# Mutating a nanobody against a Methylobacterium DRBM domain-containing protein

The target was a DRBM domain-containing protein from Methylobacterium.

Target sequence: MIESEILAITDEVLTQYLAASGYEQAELRAGYNHADEPSLFVTAHFKPGSGVTGGAESNAAHAALRMALLAKGEERFPYLEFRYPGDEPLGNDDEDEWDEEENA

Starting nanobody: EVQLVESGGGVVQPGGSLRLSCVASRIIFSVINMAWYRQTPGNQRDWLATIFTSGSIYYADSVKGRFTVSRDNAKNTVYLQMNSLRPEDTALYYCRDRRNGYWGQGTLVTVSS

Backbone model:
Amino acid sequence: MIESEILAITDEVLTQYLAASGYEQAELRAGYNHADEPSLFVTAHFKPGSGVTGGAESNAAHAALRMALLAKGEERFPYLEFRYPGDEPLGNDDEDEWDEEENA
Amino acid sequence: EVQLVESGGGVVQPGGSLRLSCVASRIIFSVINMAWYRQTPGNQRDWLATIFTSGSIYYADSVKGRFTVSRDNAKNTVYLQMNSLRPEDTALYYCRDRRNGYWGQGTLVTVSS
Repeated sequence: MIESEILAITDEVLTQYLAASGYEQAELRAGYNHADEPSLFVTAHFKPGSGVTGGAESNAAHAALRMALLAKGEERFPYLEFRYPGDEPLGNDDEDEWDEEENA
Repeated sequence: EVQLVESGGGVVQPGGSLRLSCVASRIIFSVINMAWYRQTPGNQRDWLATIFTSGSIYYADSVKGRFTVSRDNAKNTVYLQMNSLRPEDTALYYCRDRRNGYWGQGTLVTVSS
């Protein structure tokens, strides 16, 4: 499938499953996983003040996305990542690996 | 580059209706999900509704039942029909291209007695 079609389907599935949790927008990148298999990399962006999405809701959204893409003949596996505002890692701060204090 | 132009805003009394339009250019509109947002002064933009390429539509609870979204792919246009307007619907209304993230300039709706 072409990228724009994949993104439109992805946006609909993620809206259906995650809008109540604050899902706002998706980004899509084609690439390869660590086993060199063609893959899709999906980033789901959440609006400010959203709570963390529960594991069950995440799994349901992911399964629905996989099924929706397969139904259209898209066999690449969609890896799904959630991005929250301020999730640029809370200022790029794995606090224990931390640039402010560790500067390593 | 995509351009989005909203229109149809104006002043209306409570209980009134308005129809907003958003015309998109330079895109294949039929493969793009489109959304409506609004913003009041001092606040973030609020999502109102998304219309998908499938024809499915999702509404925020605050407008469900009062607002209706439609699209005309031949005219590269998405519409927002607003009924039973209330003073709290006073805002700048924006459309958005959900693929590329572009925003229109907004059209002002004022609901005032």

All structures here were computer-generated, and the effects on binding were predicted from those modelled interfaces rather than measured.

## Candidate 1: Tyr58Asn

Tyr58Asn, in the nanobody's CDR2 loop, ranked worse than the starting design. The tyrosine had rested against Thr15 and Gln16 on a target helix, whereas the mutant could not be placed reliably. Asparagine is shorter and has no ring, so it probably covered that stretch of helix less well.

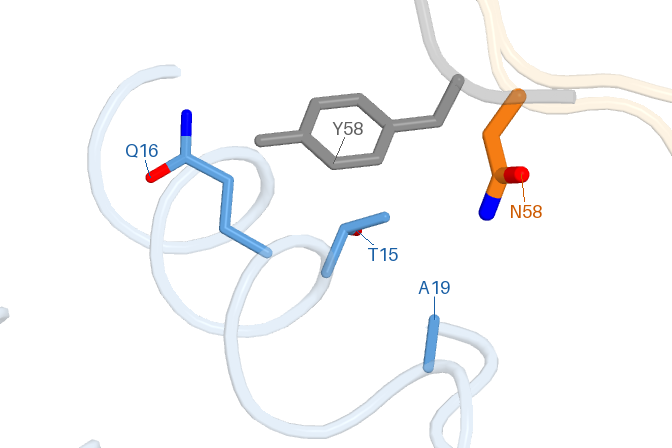
Tyr58Asn beside target Thr15, Gln16 and Ala19, with the old side chain in gray, the new one in orange and target residues in blue. The close-ups each come from a single predicted structure, whose polar contacts are dashed; the text counts only contacts that most of the models share.

## Candidate 2: Asn33Ile + Phe52Glu

Asn33Ile + Phe52Glu made a poorer predicted binder than the start. In CDR1, Asn33 had hydrogen-bonded to the target's Asp11 and the backbone of its Ala8, while Phe52 in CDR2 lay across target Asp11, Glu12 and Thr15. No dependable pose emerged. Isoleucine's side chain cannot form hydrogen bonds, and glutamate would bring negative charge to an acidic patch, so either could have been responsible.

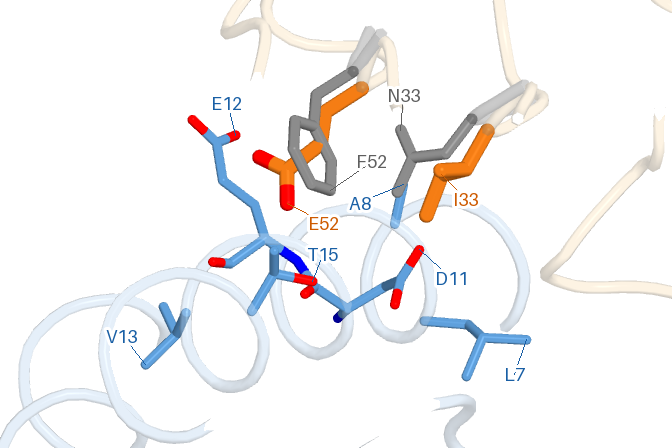
Asn33Ile + Phe52Glu laid onto the earlier pose, near target Ala8, Asp11, Glu12 and Thr15.

## Candidate 3: Asn33Ile + Tyr58Asn

The predicted effect of Asn33Ile + Tyr58Asn was negative. The pair removed both the amide that bonded to target Ala8 and Asp11 and the ring that covered target Thr15 and Gln16, and the resulting pose was uncertain. Since Tyr58Asn had already ranked worse alone, this said little about the isoleucine itself.

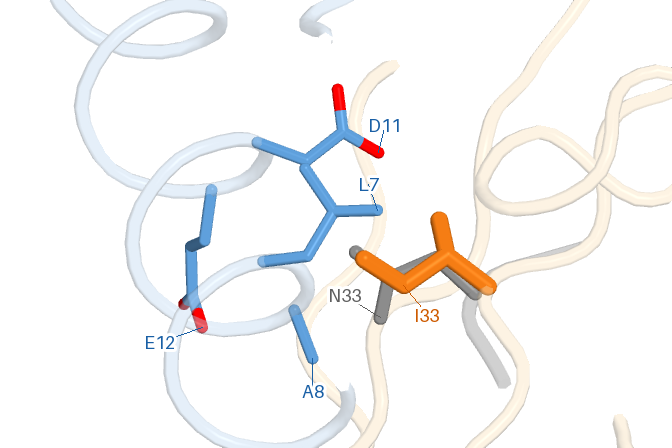
Asn33Ile superimposed on the earlier pose, with target Leu7, Ala8, Asp11 and Glu12.

## Candidate 4: Asn33Asp

Asn33Asp left the nanobody less likely to bind, by the model, and without a well-defined pose. Aspartate is nearly the same shape as asparagine, but it trades a hydrogen-bond donor for a negative charge. That would plausibly cost the bonds to the target's Ala8 backbone and Asp11, and repel the latter as well.

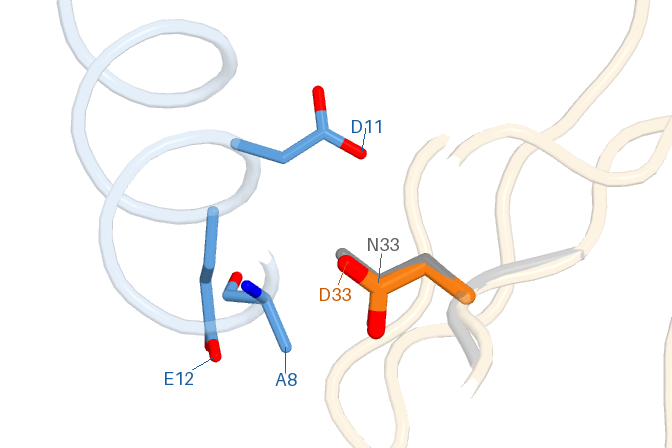
Asn33Asp laid onto the earlier pose beside target Ala8, Asp11 and Glu12.

## Candidate 5: Asn33Tyr + Ser56Lys

Asn33Tyr + Ser56Lys ranked worse, leaving the starting design as the running best. Ser56 in CDR2 had hydrogen-bonded to target Glu12. Lysine would complement that charge but might be too long, just as tyrosine might crowd the spot Asn33 had occupied against target Ala8. With no trustworthy structure, the two effects could not be separated.

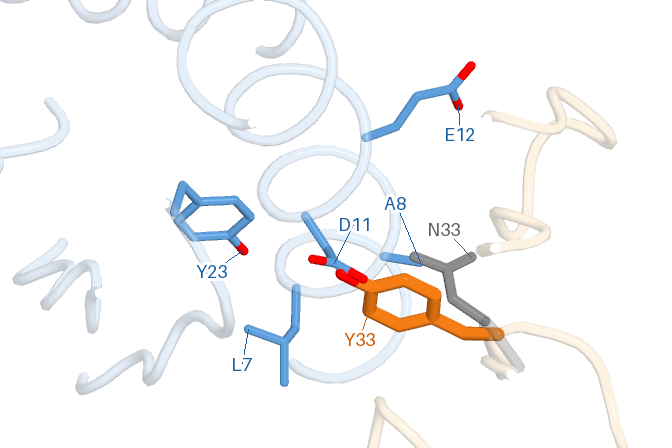
Asn33Tyr overlaid on the earlier pose, with target Leu7, Ala8, Asp11, Glu12 and Tyr23.

## Candidate 6: Arg98His + Asn100Tyr

With Arg98His + Asn100Tyr, both in CDR3, the modelled interaction got stronger, and this became the running best. Arg98 had formed a salt bridge with target Asp11 and a hydrogen bond to the backbone of target Glu24. His98 instead hydrogen-bonded to Asp11 and nestled against it and target Gln25. The neighbouring Arg99 lost contact with target Leu7.

Position 100 had no lasting contact with the target before or after. The contacts did not clearly explain the gain, and neither mutation could be credited alone.

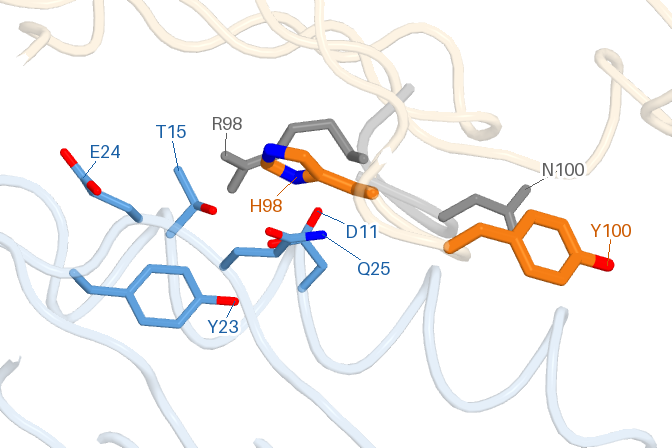
Arg98His + Asn100Tyr with target Asp11, Thr15, Tyr23, Glu24 and Gln25.

## Candidate 7: Arg96Tyr

Arg96Tyr ranked far worse than the new running best. The CDR3 arginine had hydrogen-bonded to Gln25 on a target strand, but tyrosine only grazed Glu24 and Gln25. The nanobody's Asn33 also lost its hold on target Ala8, and its His98 came away from Gln25. A new salt bridge from framework Asp46 to target Lys47 evidently did not compensate. These scattered changes suggested that the whole nanobody had shifted.

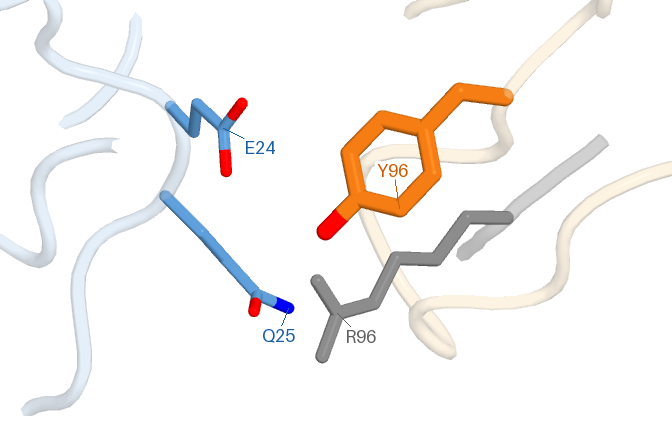
Arg96Tyr next to target Glu24 and Gln25.

## Candidate 8: Ser54Thr + Gly101Val

Ser54Thr + Gly101Val produced a much poorer predicted binder, with no reliable placement. Ser54 in CDR2 had hydrogen-bonded to target Glu12, and Gly101 in CDR3 had just brushed target Gln25. Threonine keeps a hydroxyl but adds a methyl group, while valine restricts a backbone that glycine leaves flexible. Either branched side chain might have disturbed its loop.

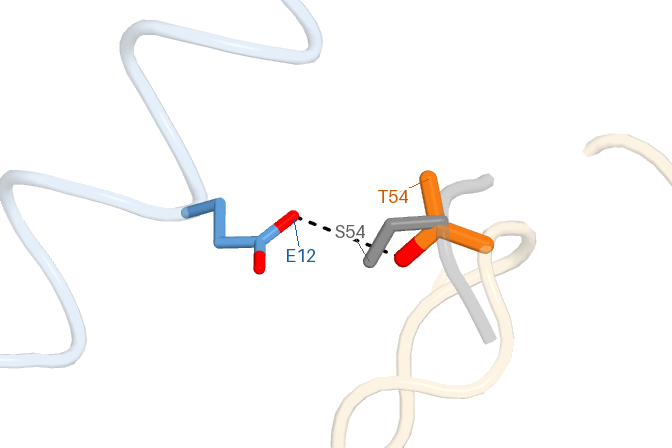
Ser54Thr beside target Glu12.

## Candidate 9: Arg99Lys

Arg99Lys had a strongly negative predicted effect. The CDR3 arginine had leaned on target Ser4, and the lysine version found no convincing pose. Both residues are positive, so charge alone seemed insufficient here. Arginine's flat guanidinium group may have offered a packing surface that lysine lacks.

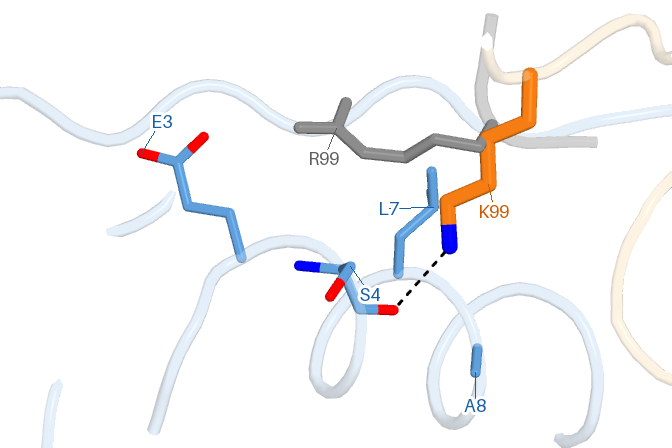
Arg99Lys with target Glu3, Ser4, Leu7 and Ala8.

## Candidate 10: Tyr58Trp

The modelled interaction got weaker with Tyr58Trp. Tryptophan lay against target Thr15 and Gln16 just as tyrosine had, so the contacts offered no clear explanation. The larger ring reached no new partner and may simply have fitted the helix surface less comfortably.

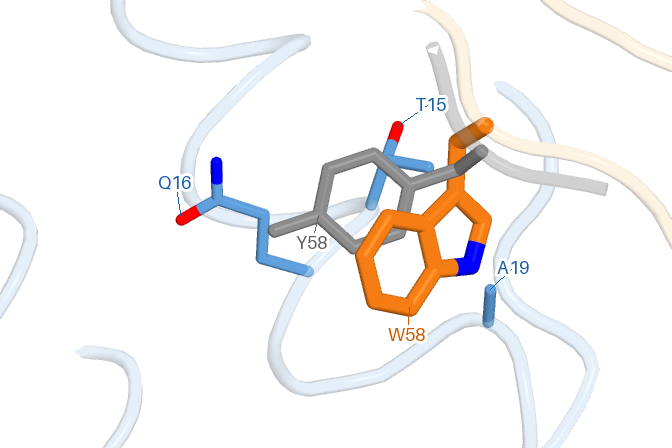
Tyr58Trp near target Thr15, Gln16 and Ala19.

## Candidate 11: Arg99His

Arg99His ranked better and joined His98 and Tyr100 in the running best. Where arginine had touched only target Ser4, histidine packed against both Ser4 and Leu7, although the nanobody's His98 lost its packing with target Gln25. A compact, mostly neutral ring apparently suited this end of the helix. Together with the lysine result, this suggested that shape mattered more than positive charge.

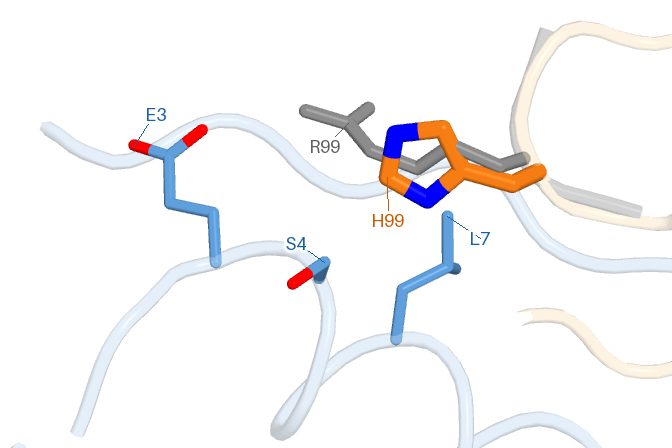
Arg99His with target Glu3, Ser4 and Leu7.

## Candidate 12: Tyr58Leu

Tyr58Leu ranked about level with the running best and was not kept. Leucine maintained the packing against target Thr15 and Gln16. Elsewhere, the nanobody's His98 regained contact with target Gln25, while its Phe52 lost contact with target Asp11. An aromatic ring thus seemed dispensable at position 58 if a suitably sized hydrophobic group took its place.

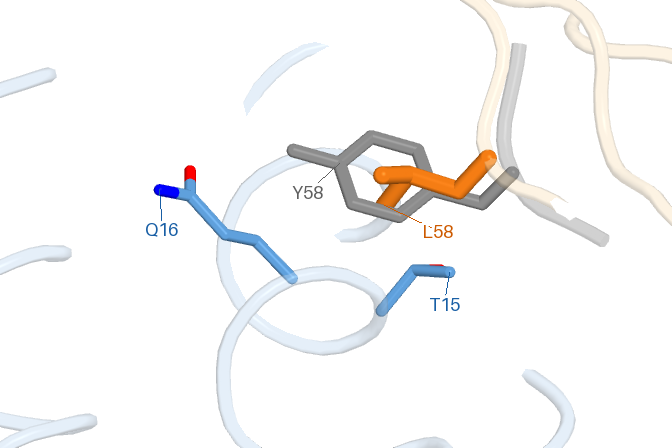
Tyr58Leu beside target Thr15 and Gln16.

## Candidate 13: Val31His

By the model, Val31His made the nanobody far less likely to bind. The CDR1 valine had only skimmed target Ser4 and Ala8, and the mutant's pose was unresolved. A larger, polar ring may have been hard to accommodate in this particular design, but such light contacts did not account for the size of the drop.

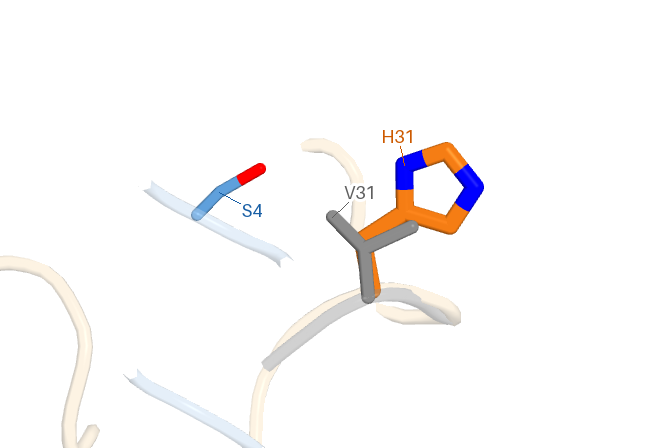
Val31His laid onto the earlier pose near target Ser4.

## Candidate 14: Tyr58His

Tyr58His was a poorer predicted binder than the running best. Histidine stayed against target Thr15 but no longer packed with Gln16, and renewed contact between nanobody His98 and target Gln25 did not offset this. Compared with tyrosine or leucine, the small polar ring probably made a less effective cover for this patch.

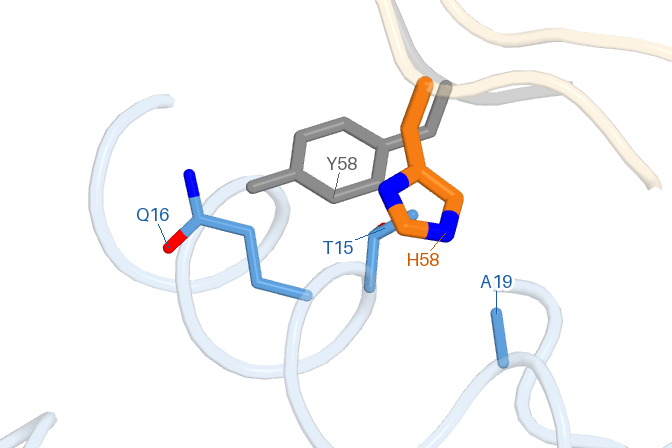
Tyr58His with target Thr15, Gln16 and Ala19.

## Candidate 15: Phe52Leu + His98Asn

Phe52Leu + His98Asn ranked far worse and yielded no credible pose. Both original residues had met target Asp11: Phe52 as it spanned the helix toward Glu12 and Thr15, and His98 through packing and a hydrogen bond. The smaller replacements might have left that area poorly filled, though the pair alone could not show which mattered.

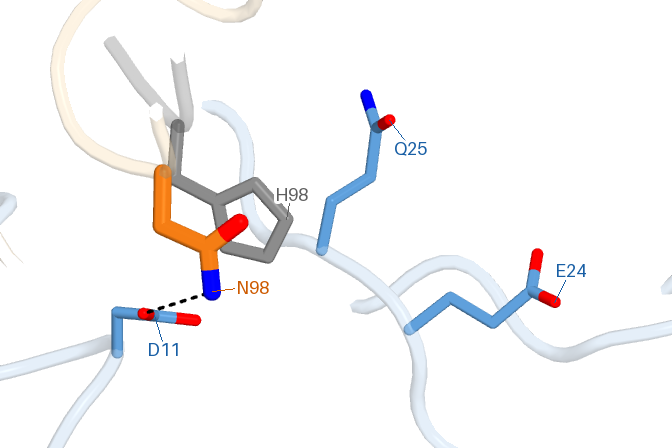
His98Asn near target Asp11, Glu24 and Gln25.

## Candidate 16: Phe52Leu

On its own, Phe52Leu made the modelled interaction far weaker, again with an uncertain pose. It was therefore enough to cause a large drop without His98Asn, whose own effect remained unknown. Leucine is hydrophobic too, but it presumably could not replace the broad, flat face that phenylalanine had laid over target Asp11, Glu12 and Thr15.

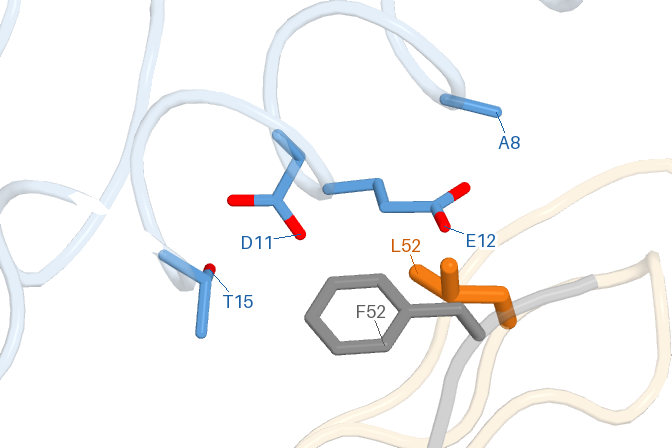
Phe52Leu with target Ala8, Asp11, Glu12 and Thr15.

## Candidate 17: Val31His + His98Arg

The predicted effect of Val31His + His98Arg was roughly neutral, and the running best stayed as it was. His31 hydrogen-bonded to target Ser4 and packed against Ser4 and Glu5. Arg98 restored the salt bridge to target Asp11 and hydrogen-bonded to Thr15 and the Glu24 backbone. The nanobody's His99 picked up target Ala8, but framework Gln44 lost target Pro48, and framework Trp47 lost target Thr15 and Ala19.

Because Val31His alone had ranked far worse, its effect evidently depended on position 98. Arginine may have allowed a different seating, trading framework contacts for loop contacts.

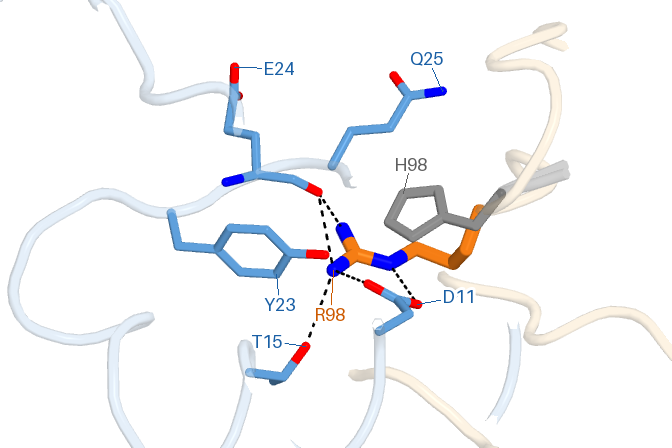
His98Arg with target Asp11, Thr15, Tyr23, Glu24 and Gln25.

## Candidate 18: His98Gln

His98Gln gave a better predicted binder and was carried forward. Glutamine kept the hydrogen bond and packing with target Asp11, added a hydrogen bond to the backbone of target Glu24, and used its own backbone to bond with target Gln25. Its flexible amide, both donor and acceptor, seemed well suited to linking the target's helix and strand.

Other nanobody residues gained contacts too. Tyr37 settled against target Glu24, Arg96 bonded to that residue's backbone, and Gln44 bonded to the backbone of target Pro48.

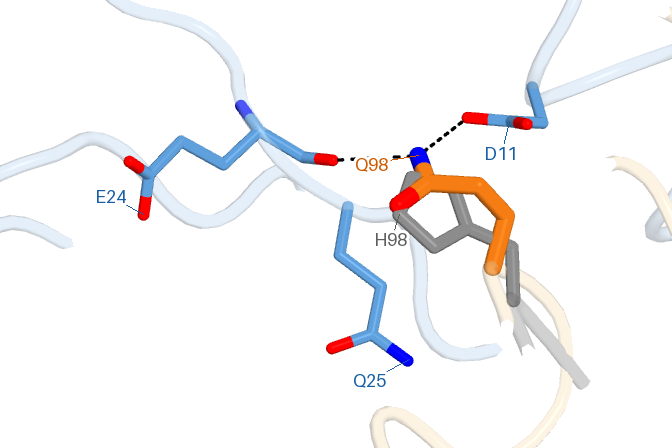
His98Gln beside target Asp11, Glu24 and Gln25.

## Candidate 19: Asp97Ser

Asp97Ser ranked far worse than the running best. The CDR3 aspartate had hardly touched target Gln25, and serine actually gained a hydrogen bond to it through its own backbone. However, neighbouring Gln98 gave up its bonds to target Asp11 and Glu24 and turned toward Ser4, Leu7 and Ala8, while framework Gln44 lost its bond to target Pro48. Asp97 may have served mainly to hold the loop in shape.

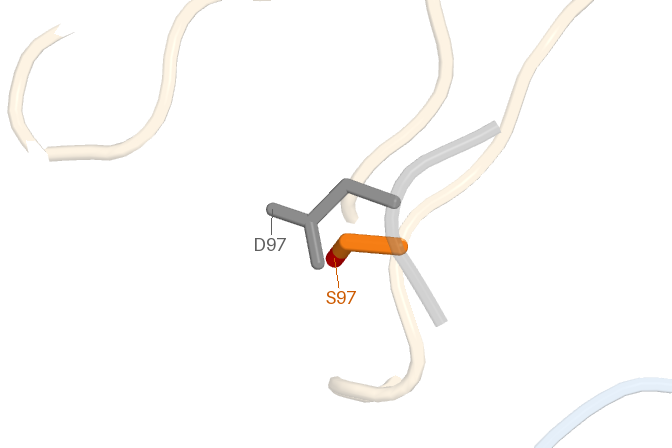
Asp97Ser, with no target residue close enough to be drawn.

## The final design: Arg98Gln + Arg99His + Asn100Tyr

The best design overall was candidate 18, which differed from the start by Arg98Gln + Arg99His + Asn100Tyr. It ranked far better than the starting nanobody, and its interface was predicted with moderate confidence.

Final sequence: EVQLVESGGGVVQPGGSLRLSCVASRIIFSVINMAWYRQTPGNQRDWLATIFTSGSIYYADSVKGRFTVSRDNAKNTVYLQMNSLRPEDTALYYCRDQHYGYWGQGTLVTVSS

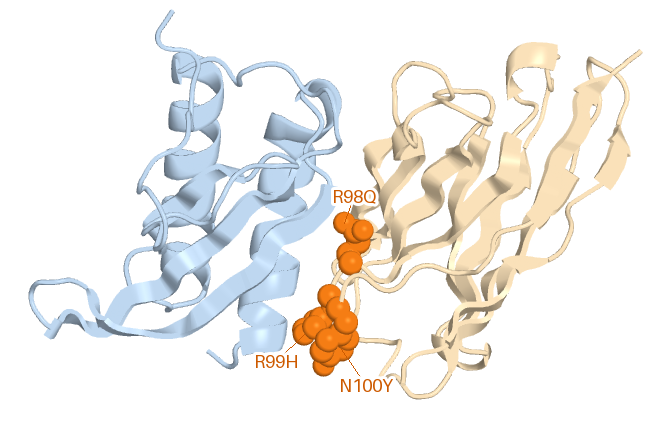
The whole final complex, with the target in pale blue, the nanobody in pale orange and the side chains of Arg98Gln + Arg99His + Asn100Tyr as orange spheres.

## What this target wants from a binder

Although the target surface was acidic, the predictions favored fit and hydrogen bonding over positive charge at nanobody positions 98 and 99. Glutamine at 98 linked target Asp11 with Glu24 and Gln25, and histidine at 99 covered target Ser4 and Leu7. Tyr100 was never tested alone, so its value remained open.

Along the target helix, the favored nanobody kept an amide at 33 for target Ala8 and Asp11, and a phenylalanine ring at 52 over target Asp11, Glu12 and Thr15. Tyrosine or leucine suited position 58, against target Thr15 and Gln16. Serines at 54 and 56 bonded to target Glu12, though both were only mutated alongside other positions. On the strand side, the model preferred Arg96 with Asp97 beside it. The framework contributed as well, without being varied: Tyr37 and Arg45 met target Glu24, Gln44 and Asp46 met target Pro48 and Lys47 respectively, and Trp47 lay against target Thr15 and Ala19.

For the nanobody, the predictions argued against aspartate at 33, leucine at 52, lysine at 99, and asparagine, histidine or tryptophan at 58. They also disfavored tyrosine at 96, serine at 97, and histidine at 31 when paired with histidine at 98. Even residues that scarcely touched the target could be costly to change in the model.